The target was an S-protein homolog from the Amygdaloideae, possibly a single domain of the full protein.

Target sequence: MSPPIRNVVMALLVVLLITSTEADVQIPRTKRVRITNSLASLVDMKVHCKSGAHDLGEQIVRPTESYEFRFKTNFLGTTLFFCSFQWGNEFHYFDVYKNGRDDCSKCFWTIVENGPCLYGVQGVCHQWNKN

Its site comprised strand residues, hydrophobic loops and a partly helical N-terminal segment, and was engaged by a 92-residue minibinder.

Starting binder sequence: DIDDIDLSDANLSIDILVLMAKAAIAIGEEEIAKELLKKAIKKLKKEKPDPEPMKRYVISTYEILLKLAKKLKDSDELIKEIEKEIEELKKQ

Predicted complex (target, then binder):
Amino acid sequence: MSPPIRNVVMALLVVLLITSTEADVQIPRTKRVRITNSLASLVDMKVHCKSGAHDLGEQIVRPTESYEFRFKTNFLGTTLFFCSFQWGNEFHYFDVYKNGRDDCSKCFWTIVENGPCLYGVQGVCHQWNKN
Amino acid sequence: DIDDIDLSDANLSIDILVLMAKAAIAIGEEEIAKELLKKAIKKLKKEKPDPEPMKRYVISTYEILLKLAKKLKDSDELIKEIEKEIEELKKQ
């Protein structure tokens, strides 16, 4: 390892030690997202979640059932997980985890036709992403 | 040796490349920082900006790269490249 690159690696280790107390670099945290099908129409919901790094594939979530996954946040504070939601003739996107908006470690969403509501925080419901 | 390992062959994630670029800036290794930012841009260009949430993610990441590029001397070409990428994405 060349001296300039070794110095950068050593500085990186120092930055990581310091940033446990700094806001500019984020330490990866494990997050849990749960999606519960609470559609009043009692139909299956097809859910497909992705991030920049991961495609979790399509899932069928039956009425009242849940789909849960885990991920680690990135060092940049730009972590975004979004999902598509389909039932009948409906198709919607929603960001189920967005750095800055969300600070939950357990991000549990209850899905109704009008949009997702965050479980455990009363009155916090969101509109679907605009097309 | 580092040349045998080659950073591009290590397939480092964009967030690691940015973190290393921040460290390089902090210790005055500006040419290494530019190289790391160029690698991050190259990887980011491979990301498909579709659907719309992916476009937002890619733009947000370019904006972080732009902030770092502005801290470097003689980086006008790098800055212009990043600004062009952001502008093209916002037009879609």
């Amino acid at each position: 390892m060349s001296p300039p690159i070794r110095n950068v690696v050593m500085a990186l280790l120092v930055v990581l030690l310091i940033t446990s107390t700094e806001a500019d670099v984020q330490i990866p945290r494990t997050k849990r997202v749960r999606i519960t099908n609470s559609l009043a129409s009692l139909v299956d919901m097809k859910v497909h979640c992705k991030s920049g790094a991961h495609d979790l594939g399509e899932q069928i979530v039956r009425p009242t059932e849940s789909y849960e996954f885990r991920f680690k946040t990135n060092f940049l504070g730009t972590t975004l997980f979004f999902c598509s939601f389909q039932w009948g003739n409906e198709f919607h996107y929603f960001d189920v985890y967005k750095n800055g908006r969300d600070d939950c470690s357990k991000c549990f969403w209850t899905i109704v036709e009008n949009g997702p509501c965050l479980y455990g925080v009363q009155g916090v419901c969101h509109q679907w992403n605009k097309n | 040796d580092i040349d045998d390992i080659d950073l591009s062959d290590a397939n480092l994630s964009i967030d690691i490349l940015v973190l290393m670029a921040k460290a390089a800036i902090a210790i005055g290794e500006e040419e290494i920082a530019k190289e790391l930012l160029k690698k991050a841009i190259k990887k980011l260009k491979k990301e498909k900006p579709d659907p719309e949430p992916m476009k937002r993610y890619v733009i947000s990441t370019y904006e972080i790269l732009l902030k770092l590029a502005k801290k470097l001397k003689d980086s006008d070409e790098l800055i212009k490249e990043i600004e062009k990428e952001i502008e093209e994405l916002k037009k879609q």

Initially, binder helix 1 lay against target V25 and the N74–L76 loop, while helix 3 met target G52, F82 and D95. Binder residues including A23, I27, E29 and I32 contacted the target's N-terminal segment. All structures and effects on binding were computed, and none was measured. Each mutant was built from and compared with the baseline, the best design up to that point.

Were the binder to take on A23Y and Y57M, the predicted result would be a large loss of binding. Binder A23 had rested against target A11 and L12, and Y57 against target G52. The mutant could not be placed reliably, so crowding by the new tyrosine was only one possible cause.

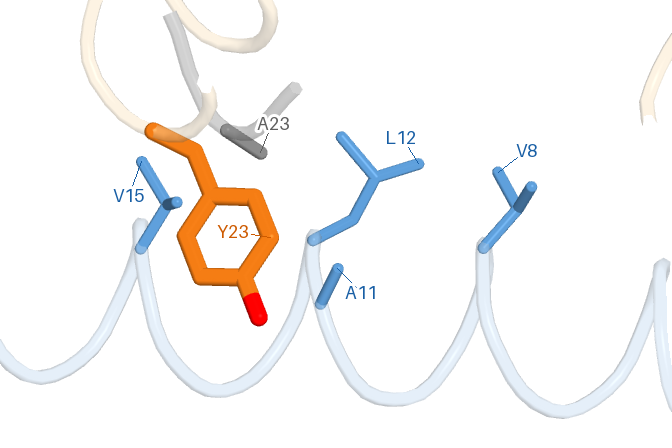
A23Y beside target V8, A11, L12 and V15, with the old side chain gray, the new one orange and target residues blue. These views use one predicted model apiece and draw its polar contacts as dashes; only those that persist from model to model count as bonds in the text.

Under E29V and R56H, the modelled interface became much weaker. Binder E29 had contacted target P4 and V8, and R56 had formed a salt bridge with target D95. The new arrangement was uncertain, but histidine, shorter and mostly neutral, would be unlikely to preserve that bridge.

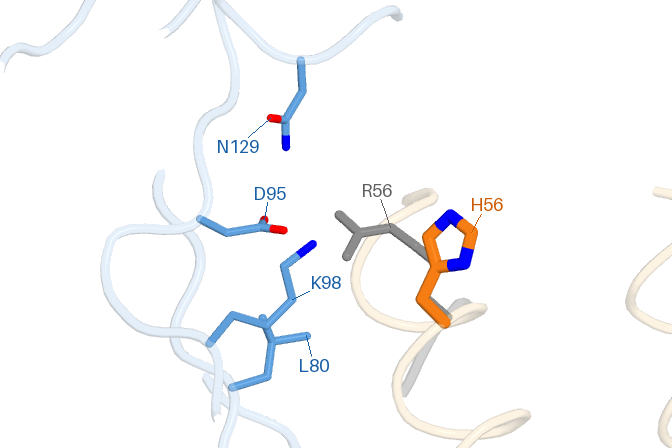
R56H with target L80, D95, K98 and N129.

Under S8A and I32E, predicted binding was better, and this mutant became the baseline. Binder position 8 had no persistent contact in either form, though alanine may have stabilized helix 1. I32 had lain against target P4, I5 and V8, whereas E32 only grazed R6, suggesting that this hydrophobic contact was dispensable. Binder D15 also lost its packing against target F75.

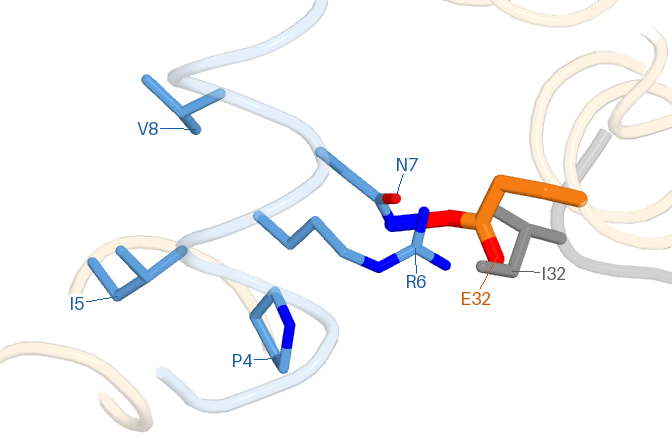
I32E with target residues P4 to V8.

L19Q with M20F made for a much worse binder in the prediction, with no dependable placement. Binder L19 had bridged target V25 and F75, and M20 had touched target V8. A polar amide would plausibly suit the V25/F75 patch poorly, although the phenylalanine could also have contributed.

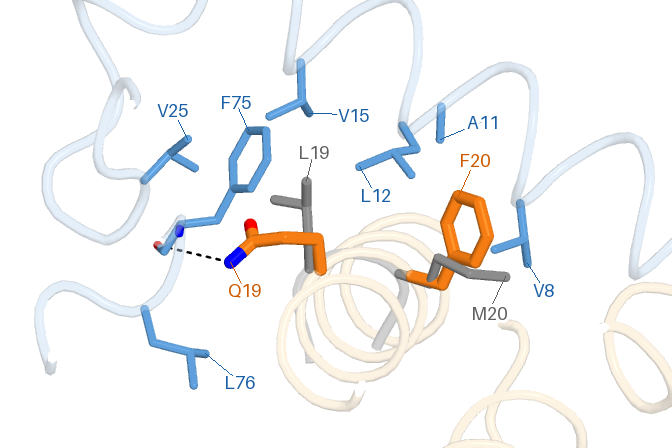
L19Q and M20F with target V8, L12, V25 and F75.

Were the binder to take on D4P, I5E and E52D, binding would be expected to fall sharply. Binder position 4 lost a marginal contact with target P4, position 5 remained unengaged, and position 52 still brushed target N131. These small changes did not explain the loss.

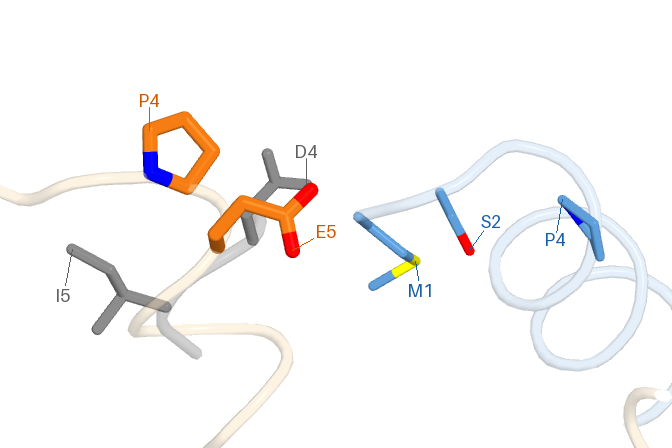
D4P and I5E near target M1, S2 and P4.

Under L7R and A26K, the computed interface became weaker. Binder L7 had contacted target I5, whereas R7 found no lasting partner. K26 formed a salt bridge with target E22 where alanine had made no stable contact, but the binder shifted, and the new charge pair evidently did not compensate.

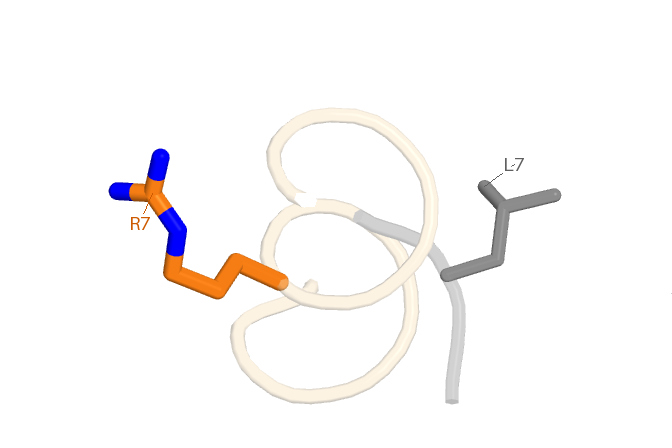
L7R, with the old binder laid onto the new pose and no target residue near enough to draw.

Under L7R and Y57F, predicted binding was much worse. The binder again moved and lost its contact with target I5. F57 kept the tyrosine's contact with target G52 and added T78 and L80, so broader packing there was not sufficient in this combination.

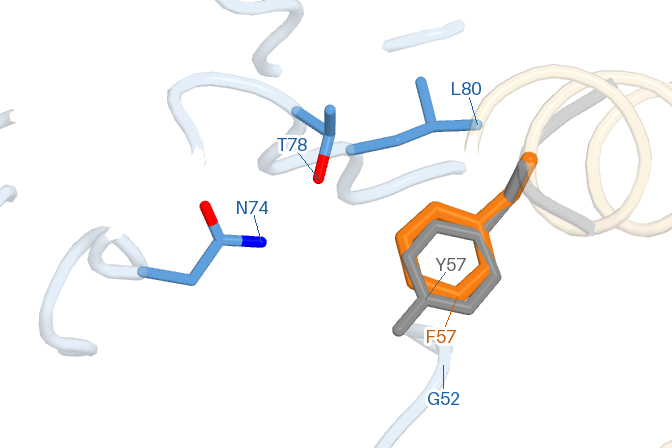
Y57F with target G52, N74, T78 and L80.

D3S with M20L made for a worse binder in the model. Binder position 3 stayed clear of the target, while position 20 exchanged methionine's packing against target V8 for a glancing contact with V14. The shorter, branched leucine may have fitted less well.

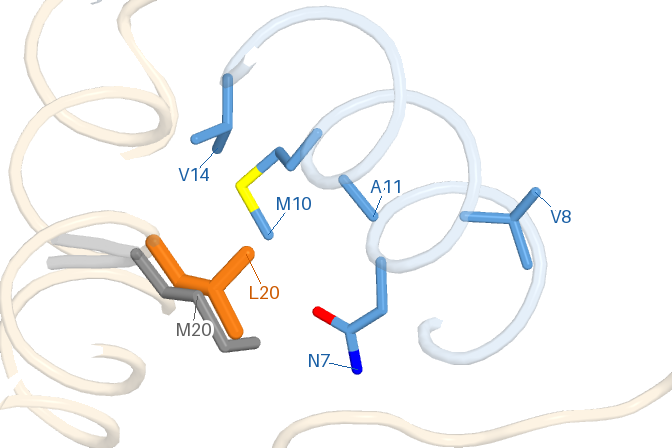
M20L with target V8, A11 and V14.

Were the binder to take on R56E and Y57F, the computed result would be a large loss of binding. Binder R56 had paired with target D95 despite the nearby positive K98, and E56 paired with K98 instead. F57 again reached target T78 and L80, and binder P53 gained contact with D95. The reversed salt bridge may have been a poor replacement, since it brought an acid near D95.

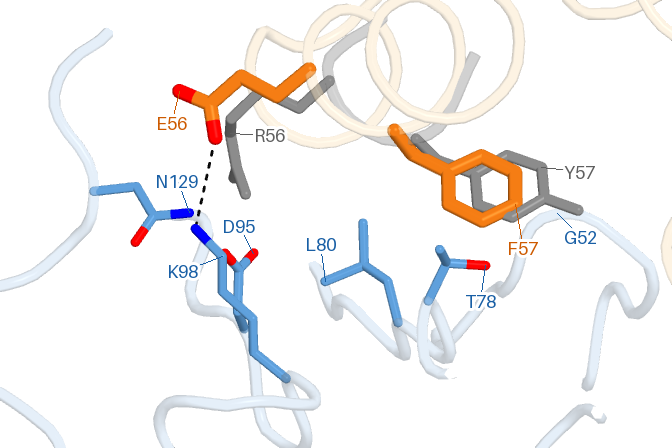
R56E and Y57F with target T78, L80, D95 and K98.

Under A23M, E32D and P51I, the predicted interface became far weaker, and its geometry was unresolved. In the baseline, binder A23 contacted target V14, E32 skimmed target R6, and P51 lay against target F82 and Y93. Added bulk at 23 or 51 may have interfered.

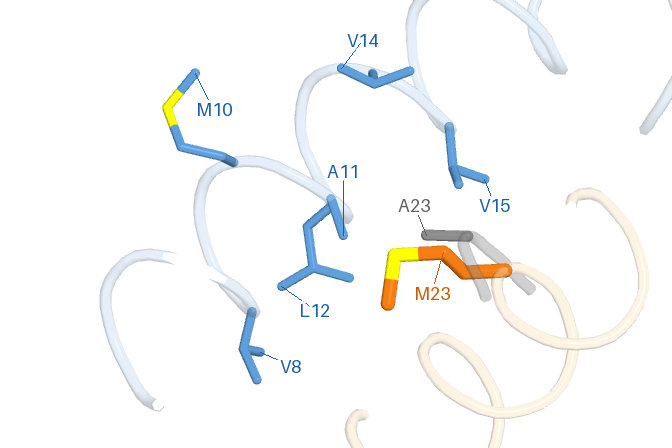
A23M with target A11, L12, V14 and V15.

Under K22F and I64V, modelled binding was better, and both were carried forward. Binder K22 had formed a salt bridge and a backbone hydrogen bond with target D24 while touching V25. F22 kept only the V25 contact, and V64 preserved isoleucine's contact with target L76. An aromatic ring against V25 may have been worth more than the polar bonds, although neither substitution was tested alone.

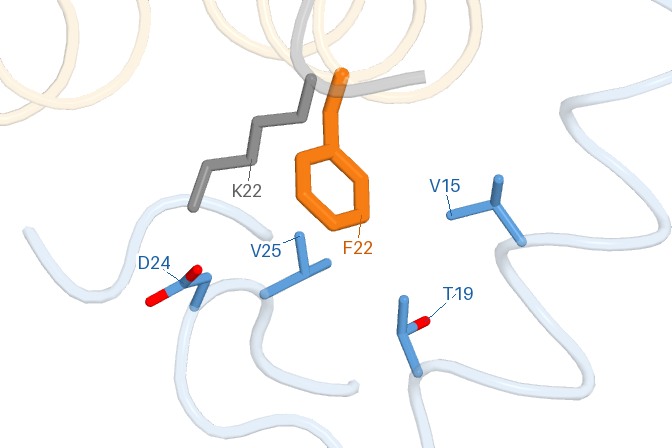
K22F with target V15, T19, D24 and V25.

D3E, F22L and M54W together made for a far worse predicted binder, whose position could not be established. Binder D3 had been unengaged, F22 had covered target V25, and M54 had fitted against target G52 and F82. Tryptophan may have been too large for the latter space.

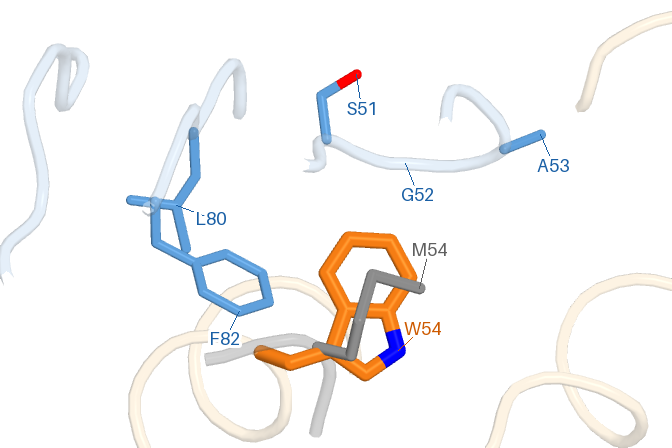
M54W with target G52, A53, L80 and F82.

Were the binder to take on D15R and L19Q, the expected result would be a severe loss of binding. No credible complex emerged. Binder D15 had touched target L76, and L19 target V25 and F75, so the charge reversal and the loss of leucine both affected the face meeting the target's F75–L76 loop.

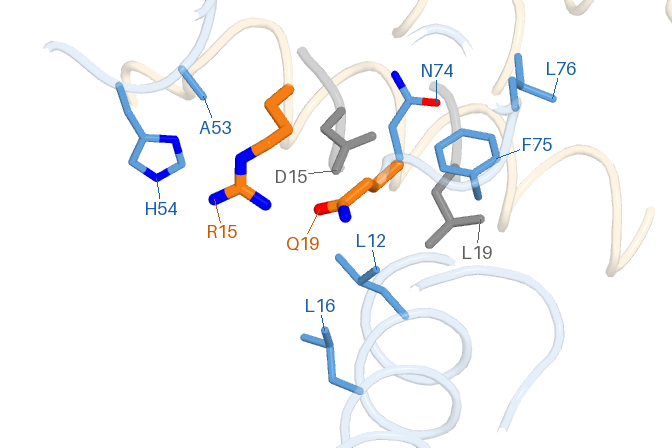
D15R and L19Q with target N74, F75 and L76.

Under L19N, I27M and P51L, the modelled interface became much weaker and had no well-defined arrangement. Binder I27 had lacked a stable contact, making the other positions likelier causes. Asparagine put a short polar group where leucine had met target V25 and F75, and L51 replaced the rigid proline beside target F82 and Y93.

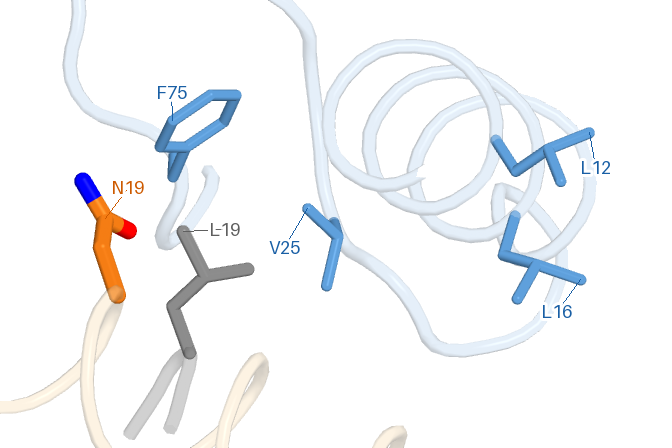
L19N with target L12, L16, V25 and F75.

Under D15E, E47I and Y57F, computed binding was better, giving a new baseline with a shifted pose. Binder D15 had contacted only target L76, whereas the longer E15 lay along N74, F75 and L76 and hydrogen-bonded to the F75 backbone. Position 47 lost a faint contact with target G52. F57 added target T78 and L80, just as it had in unsuccessful mutants, so the gain probably depended on the accompanying substitutions.

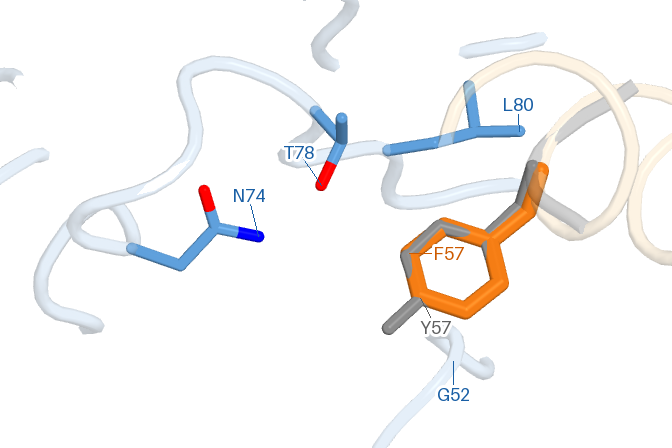
Y57F with target G52, N74, T78 and L80.

K43H, P51V and K90E made for a better predicted binder and were retained. Binder positions 43 and 90 had no regular target contact before or after. V51 kept proline's contact with target F82 but not Y93, the binder shifted, and its A23 left target L13. The contacts offered no clear reason for the gain.

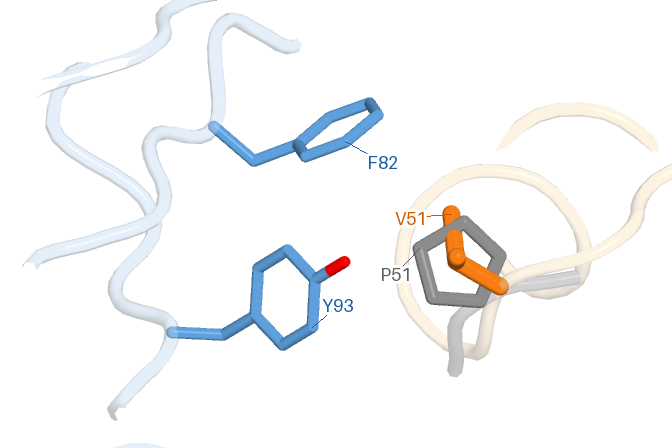
P51V with target F82 and Y93.

Were the binder to take on L19Y, A23L and P53A, the modelled result would be a loss of binding. Binder Y19 kept target F75 but lost V25, which may explain the decline. L23 traded alanine's light contact with target L12 for equally light ones with M10, L13 and L17, while A53, like proline, touched target F82.

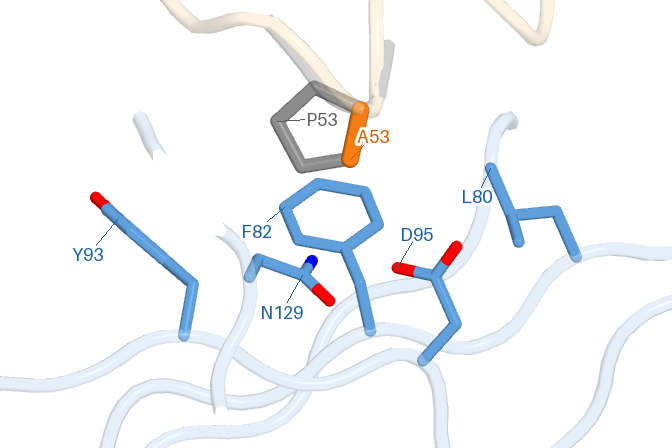
P53A with target L80, F82, Y93 and D95.

Under L7W, L19F and F57T, the predicted interface became far weaker, and the docking was unreliable. Binder L7 had by then settled against target G52 and A53, L19 spanned target V25 and F75, and F57 covered target G52, T78 and L80. Larger rings at 7 and 19 may have fitted poorly, and threonine offered much less surface than phenylalanine.

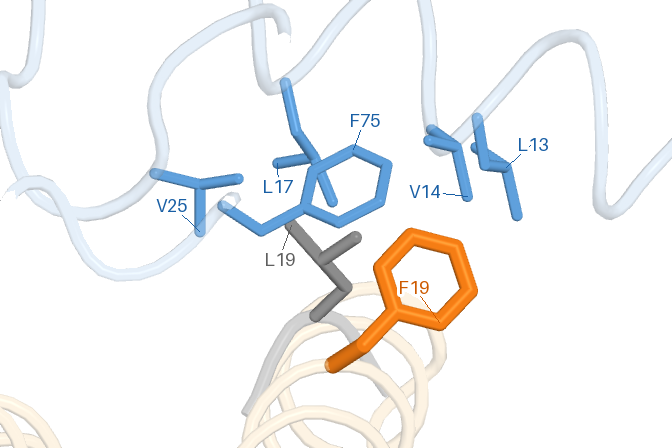
L19F with target L13, L17, V25 and F75.

Under L19Q, F22L and R56Q, predicted binding was worse. Binder Q19 kept target F75 but lost V25, L22 touched both, and Q56 lost the salt bridge to target D95. As the pose moved, binder S60 and K71 gained target T78 and T21, respectively, and binder E15 lost target N74. The new contacts apparently did not offset these losses.

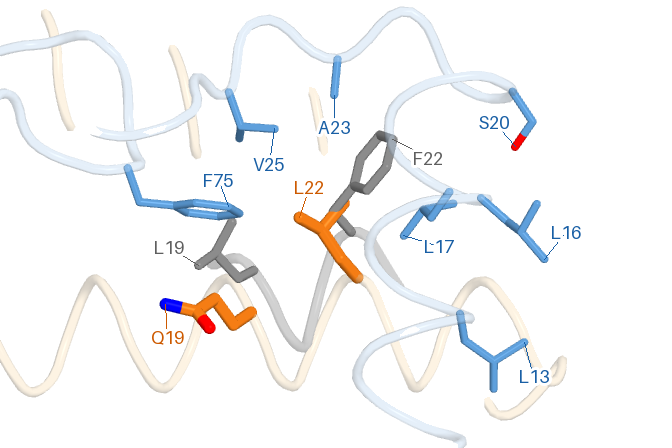
L19Q and F22L with target L17, V25 and F75.

The best design carried S8A, D15E, K22F, I32E, K43H, E47I, P51V, Y57F, I64V and K90E. It was predicted to bind far better than the starting design, with a confidently modelled interface.

Final binder sequence: DIDDIDLADANLSIEILVLMAFAAIAIGEEEEAKELLKKAIKHLKKIKPDVEPMKRFVISTYEVLLKLAKKLKDSDELIKEIEKEIEELEKQ

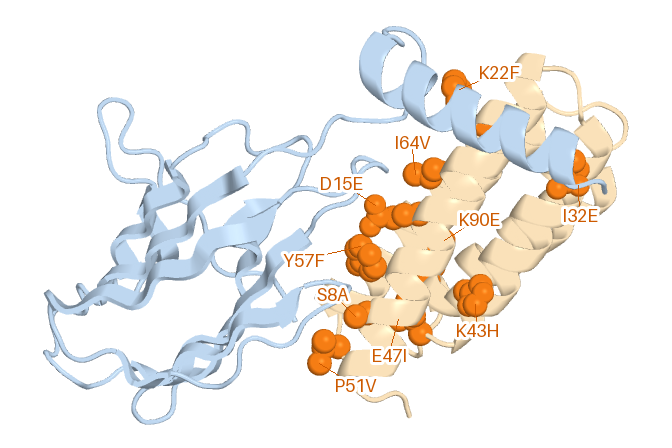
The final complex, with the target pale blue, the binder pale orange and side chains differing from the start as orange spheres.

The predictions favored a binder that covered two largely hydrophobic patches, with little reliance on the target's N-terminal segment. At the first, binder L19 spanned target V25 and F75, F22 met V25, V18 met L76, and the long E15 side chain followed the N74–L76 loop and bonded to its backbone. At the second, nonpolar binder V51, P53 and M54 surrounded target F82, while F57 covered G52, T78 and L80. Binder L7 and N11 contacted target G52 and A53, with N11 hydrogen-bonding to the G52 backbone. Positive side chains suited the flanking acids, binder R56 pairing with target D95 and K67 with D24.

The predictions disfavored polar or aromatic replacements for binder L19, loss of the arginine at 56, arginine or tryptophan at 7, and bulky residues at 23 or 54. Because every mutant combined substitutions, these preferences remained inferences, best supported at positions 19 and 56, where different replacements repeatedly accompanied weaker predicted binding.